Target, bleomycin resistance protein: MSAEEVIPILRVGDAAEAVGWYARLGFVQRWEHRFEPGLPVFTEVARGRVRLYLSEHEGDARPDTLVYLRVADIDAVAAEFGVRVEEAPWGRELELRDPDGNRIRAGEVRD

Starting binder, a nanobody (VHH): QVQLQESGGGLVQAGGSLRLSCAASGNSFYYGAMGWYRQAPGKEREFVAAIDLNGKAYYADSVKGRFTISRDNAKNTVYLQMNSLKPEDTAVYYCASEGAIYWGQGTQVTVSS

Folding the sequences together gives this model.
């Protein structure tokens, strides 16, 4: 029996631009689909076992979605985006906004 | 896996109507956009219509005003209502789903003069 998973769907205005942004966060595009040139793109990006869908379709997702992402090397993320890591009682974290306003809150994996 | 089954094709005179259906089945139903393509003999497969989960529809210019795509998510079925058919609409019509390269076997539509 396959393991259950959750795949967030994020609303984006331009999938190619968004794919480029998520690549800076270590995501690799796995596939994309468009019924016809000029029609909305739907695509999957993945970072290891973490999968996201990015959708240009109006009906798939609302804008401004927040996703919490656990990462092994938060300092590498902070350096890539030029942001500071914040210290909180529960751990080290930071928050990013993609080009469409979706928020990626990243927290350091704890052992 | 998803299985797509088209039906509703047939022979019809120019000016007539047909309604195609595409029933989706499988272990899990993917609720993304779905659409129709068609392929006439000796031609490349071409886009006809697509519909997203909220019912927003898209059409090729050649069929706008004549074809209507709709969906019934409770039945996992997408429909293509084809009105004012022309001989140029003769083709095998294929259903496709977003996010995967799955095609049905197609249904033949033949429009006679």
């Amino acid at each position: 029996m396959s393991a259950e998973e959750v795949i967030p769907i994020l609303r984006v205005g331009d999938a190619a631009e968004a794919v480029g942004w998520y690549a800076r966060l270590g995501f690799v595009q796995r596939w994309e689909h468009r019924f016809e040139p000029g029609l909305p793109v739907f695509t999957e990006v993945a970072r290891g076992r973490v999968r996201l869908y990015l959708s240009e379709h109006e009906g798939d997702a609302r804008p401004d979605t927040l996703v919490y992402l656990r990462v092994a090397d938060i300092d590498a993320v902070a350096a890539e985006f030029g942001v500071r890591v914040e210290e909180a009682p529960w751990g080290r974290e930071l928050e990013l906004r993609d080009p469409d306003g979706n928020r990626i809150r990243a927290g350091e994996v704890r052992d | 896996q998803v299985q797509l089954q088209e039906s509703g094709g047939g022979l019809v005179q120019a000016g007539g109507s047909l309604r195609l259906s595409c029933a989706a089945s499988g272990n899990s139903f993917y609720y993304g956009a779905m659409g129709w393509y068609r392929q006439a003999p000796g031609k490349e497969r071409e886009f006809v219509a697509a519909i997203d989960l909220n019912g927003k529809a898209y059409y090729a210019d050649s069929v706008k005003g004549r074809f209507t795509i709709s969906r019934d998510n409770a039945k996992n079925t997408v429909y293509l209502q084809m009105n004012s058919l022309k001989p140029e609409d003769t083709a095998v019509y294929y259903c496709a789903s977003e996010g995967a390269i799955y095609w049905g076997q197609g249904t033949q539509v033949t429009v006679s003069s």

The site comprises target strand residues W31, H33 and F42 and loop residues R34, F35, E36, L39, P40 and H57 to D60. Initially, binder A33, Y37, F47, A50 and E98 surround target F35, while binder K56 forms a salt bridge with target E58. Numbering is sequential along each chain and follows no antibody scheme.

No binding is measured here; all structures and outcomes are computed predictions. Each step mutates the parent sequence, the best design so far, and is compared with it.

## Step 1: G35R and Y58W

Binder G35 (framework-adjacent CDR1) grazes target F35, and binder Y58 (CDR2) rests on target L39 and P40. Assuming the binder acquires G35R and Y58W, the complex is predicted to be far less stable. No reliable pose emerges; either larger side chain could crowd the target loop. The parent stays.

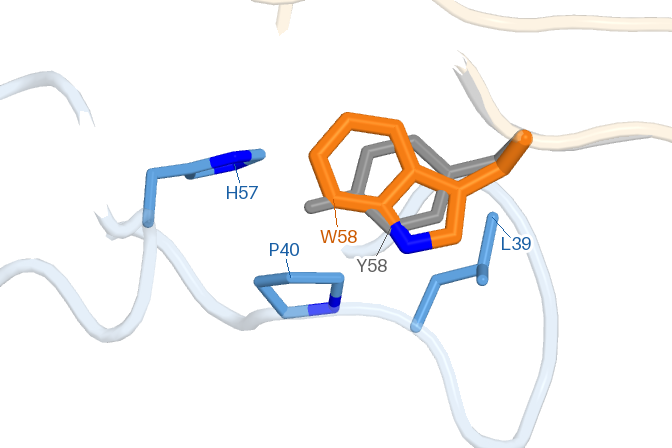
Y58W overlaid on the parent pose near target L39, P40 and H57, with the old side chain gray, the new orange and target residues blue. Each close-up shows one of several predicted models, with close polar atoms joined by dashes; the discussion ignores those that don't recur across predictions.

## Step 2: L53G and A100G

Binder L53 (CDR2) brushes target D60, while A100 (CDR3) has no steady contact. Once L53G and A100G are introduced, the predicted interaction strengthens, and both are carried forward. Binder G53 forms a backbone-to-backbone hydrogen bond with target E58, G100 grazes target H33, and the G99 backbone bonds to H33. Binder A33 gains packing on target H57, although binder Y30 leaves target F42 and binder E98 loses its bond to H57. Removing side chains may let both loops approach more closely.

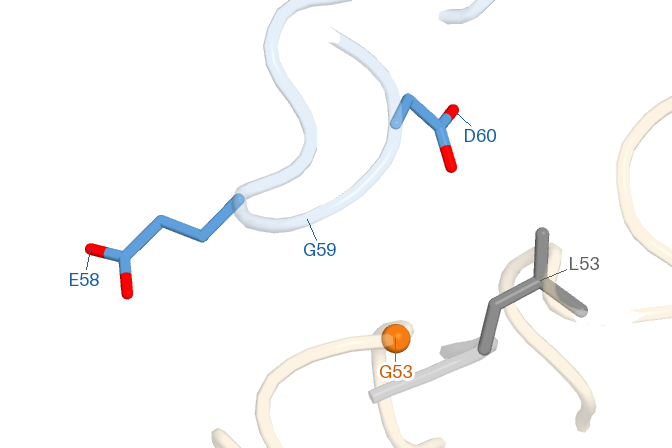
L53G beside target E58, G59 and D60.

## Step 3: A33K and Y58P

Binder A33 (CDR1) lies against target F35 and H57, and Y58 against target L39 and P40. A33K with Y58P seems to diminish predicted affinity sharply, and the pair is dropped. The pose is uncertain. Lysine may not fit, and proline both removes an aromatic ring and may distort the strand.

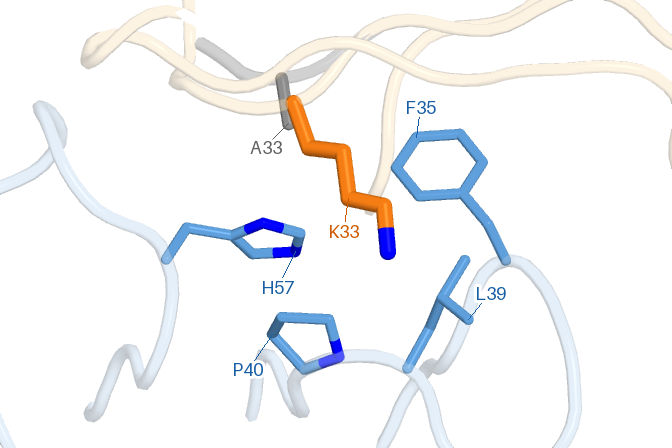
A33K overlaid on the parent pose near target F35, L39, P40 and H57.

## Step 4: G35Q and Y58I

Binder G35 lightly touches target F35, and Y58 covers target L39 and P40. In mutant G35Q/Y58I, modelled binding is greatly diminished, so the parent stays. No dependable pose results. Glutamine may crowd F35, or isoleucine may poorly replace tyrosine's flat face.

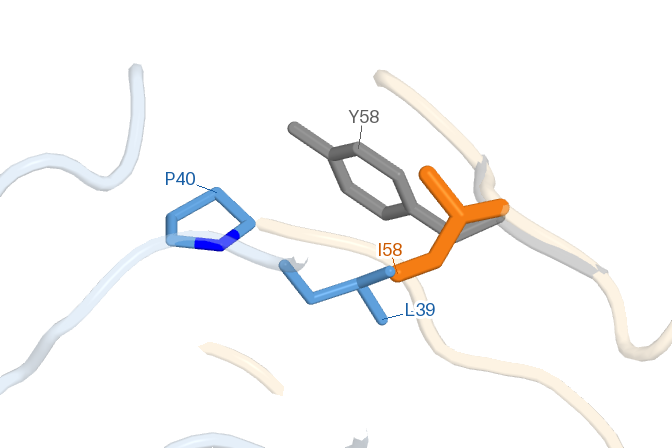
Y58I overlaid on the parent pose near target L39 and P40.

## Step 5: A50V and E98F

Binder A50 (CDR2) contacts target F35; E98 (CDR3) lies on target F42, near the like-charged target D60. The A50V/E98F variant's predicted engagement with the target fades markedly, and it is discarded. It has no trustworthy pose; added bulk may outweigh any relief of charge repulsion.

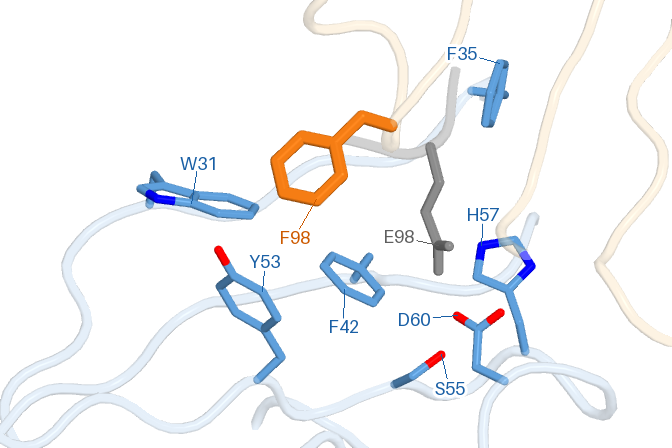
E98F among target W31, F35, F42, H57 and D60.

## Step 6: A33W and A50R

Both binder alanines touch target F35, and A33 also meets target H57. Assuming the binder acquires A33W and A50R, the complex is expected to be much less stable. The model cannot place it reliably; large side chains plausibly fill the space F35 needs. Neither mutation is kept.

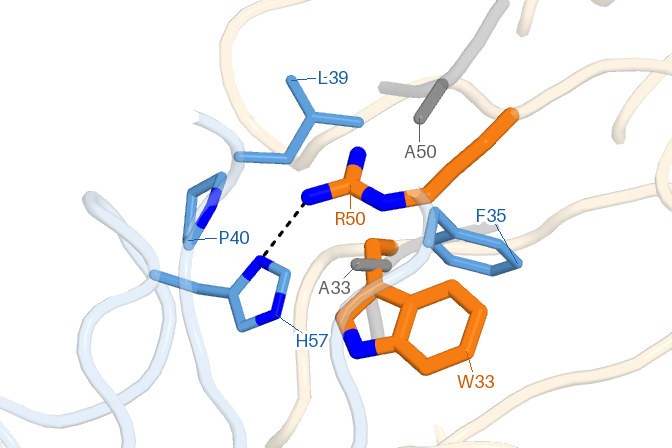
A33W and A50R near target F35, L39, P40 and H57.

## Step 7: D52S and E98Q

Binder D52 (CDR2) contacts target H57 and E58, and binder E98 contacts target F42; the two acids lie near target E58 and D60, respectively. Once D52S and E98Q are introduced, the predicted interaction persists essentially unaltered, so the parent stays. Binder S52 hydrogen-bonds to target H57, Q98 keeps F42 and bonds to D60, and the G100 backbone bonds to target H33. These apparent gains do not explain the flat result, though lost packing at position 52 may offset them.

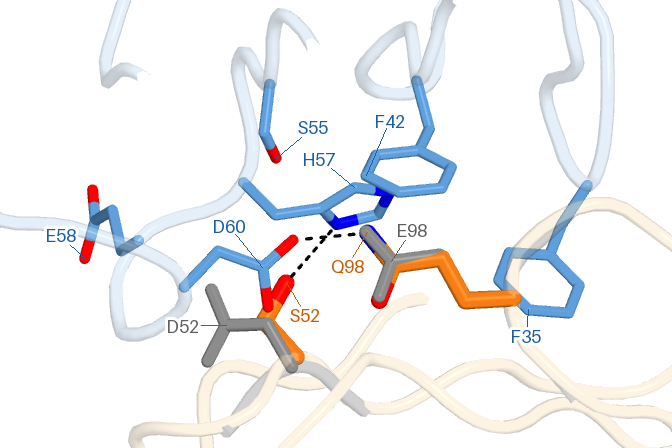
D52S and E98Q near target F42, H57, E58 and D60.

## Step 8: G35L and Y58W

Binder G35 skims target F35, and Y58 lies over target L39 and P40. G35L with Y58W seems to diminish computed affinity severely, again without a reliable pose, and is dropped. Replacing the arginine of step 1 with leucine brings no rescue, implicating bulk at position 35, the shared tryptophan, or both.

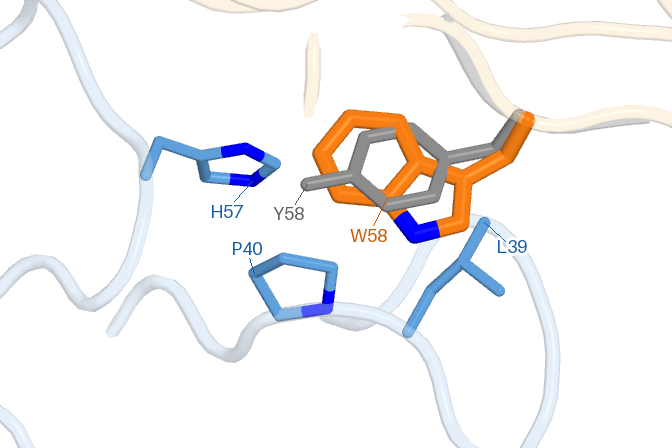
Y58W overlaid on the parent pose near target L39, P40 and H57.

## Step 9: N54Y and E98M

Binder N54 (CDR2) rests against target E58, and binder E98 against target F42. In mutant N54Y/E98M, predicted binding is greatly diminished, and the parent stays. The pose is unresolved. Since glutamine is tolerated at position 98 in step 7, polarity may matter there more than charge, though Y54 could equally be responsible.

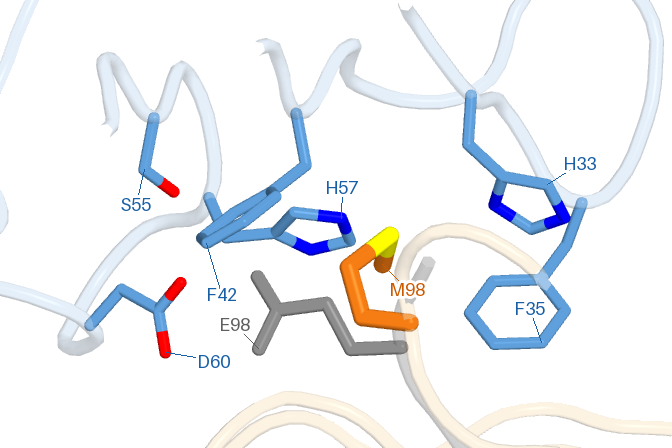
E98M near target H33, F35, F42, H57 and D60.

## Step 10: A33Y and G35M

Binder A33 contacts target F35 and H57, and G35 just reaches F35. The A33Y/G35M variant's modelled engagement fades steeply, and it is set aside. No credible pose is found, consistent with overfilling the hollow around target F35.

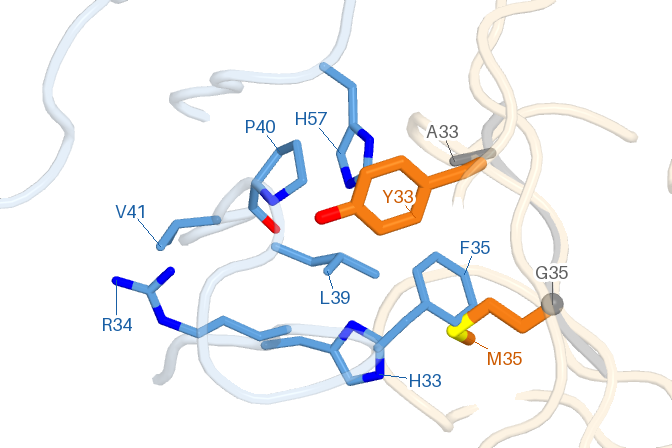
A33Y and G35M overlaid on the parent pose near target H33, F35 and H57.

## Step 11: G99T and I101R

In CDR3, the binder G99 backbone hydrogen-bonds to target H33, while I101 has no steady contact. Assuming the binder acquires G99T and I101R, the complex is predicted to be more stable, and both enter the parent sequence. Binder T99 packs against target W31 and F42, R101 lies on W31, and the E98 backbone now bonds to target H33. Covering more aromatic surface probably helps, though the two contributions cannot be separated.

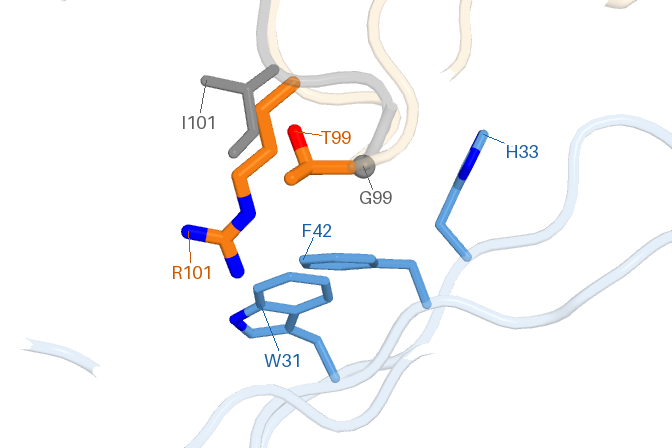
G99T and I101R beside target W31, H33 and F42.

## Step 12: A33E and G53N

Binder A33 touches target F35 and H57, and G53 shares a backbone hydrogen bond with target E58. Once A33E and G53N are introduced, the predicted interaction weakens drastically, so the parent stays. No reliable pose remains. Burying glutamate beside F35 could be costly; the effect of asparagine is unknown.

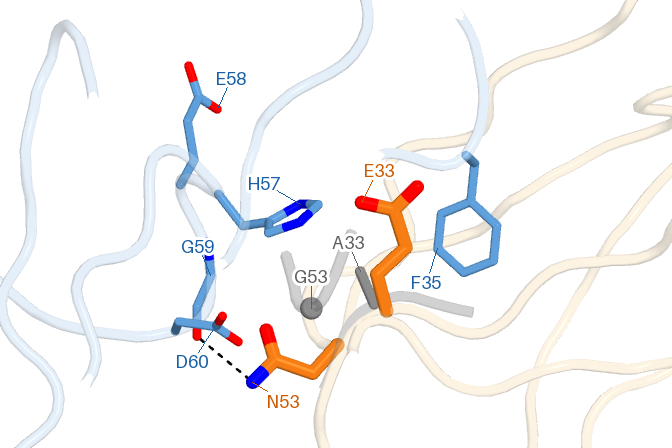
A33E and G53N near target F35, H57, E58, G59 and D60.

## Step 13: G32D and G35V

In CDR1, binder G32 grazes target D60 and G35 grazes target F35. G32D with G35V seems to diminish predicted affinity heavily and is discarded. The pose is uncertain; aspartate may repel D60, and valine may obstruct F35.

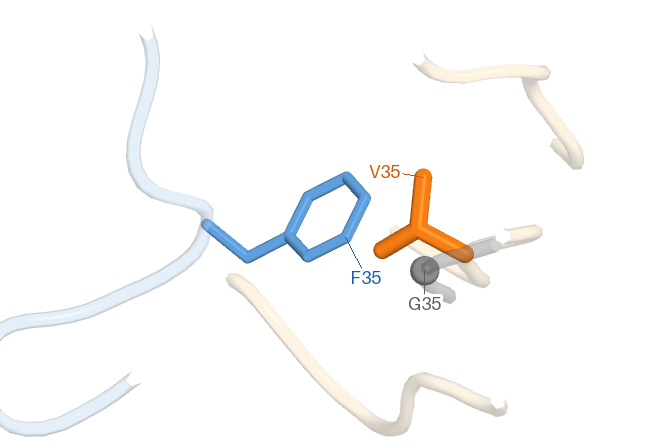
G35V beside target F35.

## Step 14: S97N and G100A

In CDR3, binder S97 lightly touches target H33 and F35, and G100 brushes H33. In mutant S97N/G100A, computed binding is diminished, and the parent stays. Binder N97 keeps the same faint contacts, while A100 packs on H33. The contacts do not explain the loss, but together with step 2 it suggests that this loop prefers glycine at position 100.

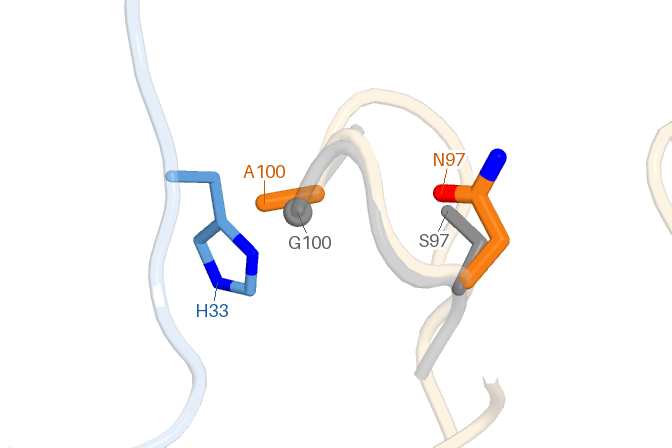
S97N and G100A beside target H33.

## Step 15: G35M and G100T

Binder G35 and G100 lightly contact target F35 and H33, respectively. The G35M/G100T variant's predicted engagement fades sharply, and it is dropped. Binder M35 packs on target H33 and F35, while T100 has no steady contact. Binder Y37 and E98 gain bonds to H33, and Y58 reaches F35. However, binder Y37 loses its packing on F35, A33 leaves target H57, and D52 loses a bond to the target E58 backbone. Methionine may wedge the interface into a poorer arrangement.

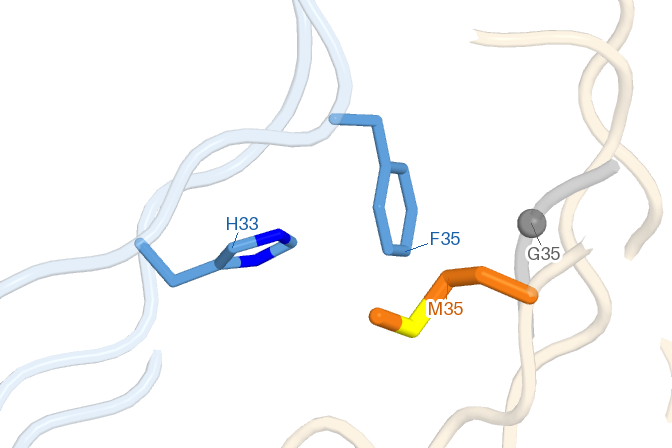
G35M beside target H33 and F35.

## Step 16: G35L and G100H

The same binder glycines border target F35 and H33. Assuming the binder acquires G35L and G100H, the complex is expected to be far less stable, so the parent stays. No dependable pose appears; either position may lack room for these side chains.

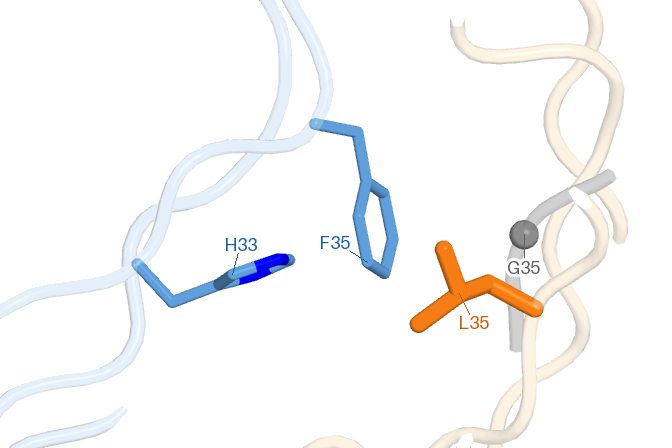
G35L beside target H33 and F35.

## Step 17: G53P and S97D

Binder G53 bonds through its backbone to target E58, and S97 grazes target H33 and F35. Once G53P and S97D are introduced, the predicted interaction strengthens, and both are retained. Binder P53 packs on target G59 and D60, N54 takes over the backbone bond to E58, and D97 keeps serine's faint contacts. Binder N54 leaves target G59, and E98 leaves target F35. Proline may stiffen CDR2 in a complementary shape, although aspartate could also contribute.

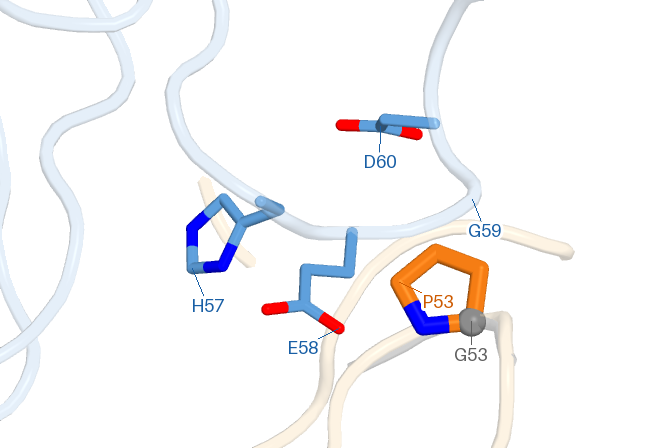
G53P beside target H57, E58, G59 and D60.

## Final design

The step 17 design is the best overall. It carries L53P, S97D, G99T, A100G and I101R relative to the start, and is predicted to bind far better, with a confidently modelled interface.

Final sequence: QVQLQESGGGLVQAGGSLRLSCAASGNSFYYGAMGWYRQAPGKEREFVAAIDPNGKAYYADSVKGRFTISRDNAKNTVYLQMNSLKPEDTAVYYCADETGRYWGQGTQVTVSS

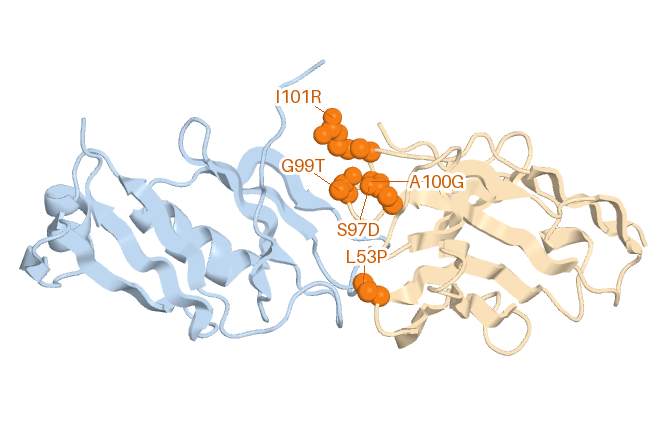
The final complex, with the target pale blue, the binder pale orange and side chains differing from the start as orange spheres.

The predictions favor a hollow for target F35, with small residues at binder A33, G35 and A50 and aromatic walls at Y37 and F47; Y37 also bonds to the F35 backbone. Binder F47 and Y58 cover target L39, and Y58 also covers P40. Against target H57 to D60, they favor hydrogen bonding from binder D52 and N54, a compact proline at 53 and the K56 salt bridge to target E58. In CDR3, they favor glutamate or glutamine at 98 against target F42, threonine at 99 against target W31 and F42, and glycine at 100, with R101 and D97 as less certain contributors.

The predictions disfavor enlarging binder positions 33, 35, 50 or 100, replacing Y58, or making position 98 hydrophobic. Because every mutation is tested in a pair, these preferences remain inferences, best supported where many substitutions agree, as at binder positions 33 and 35.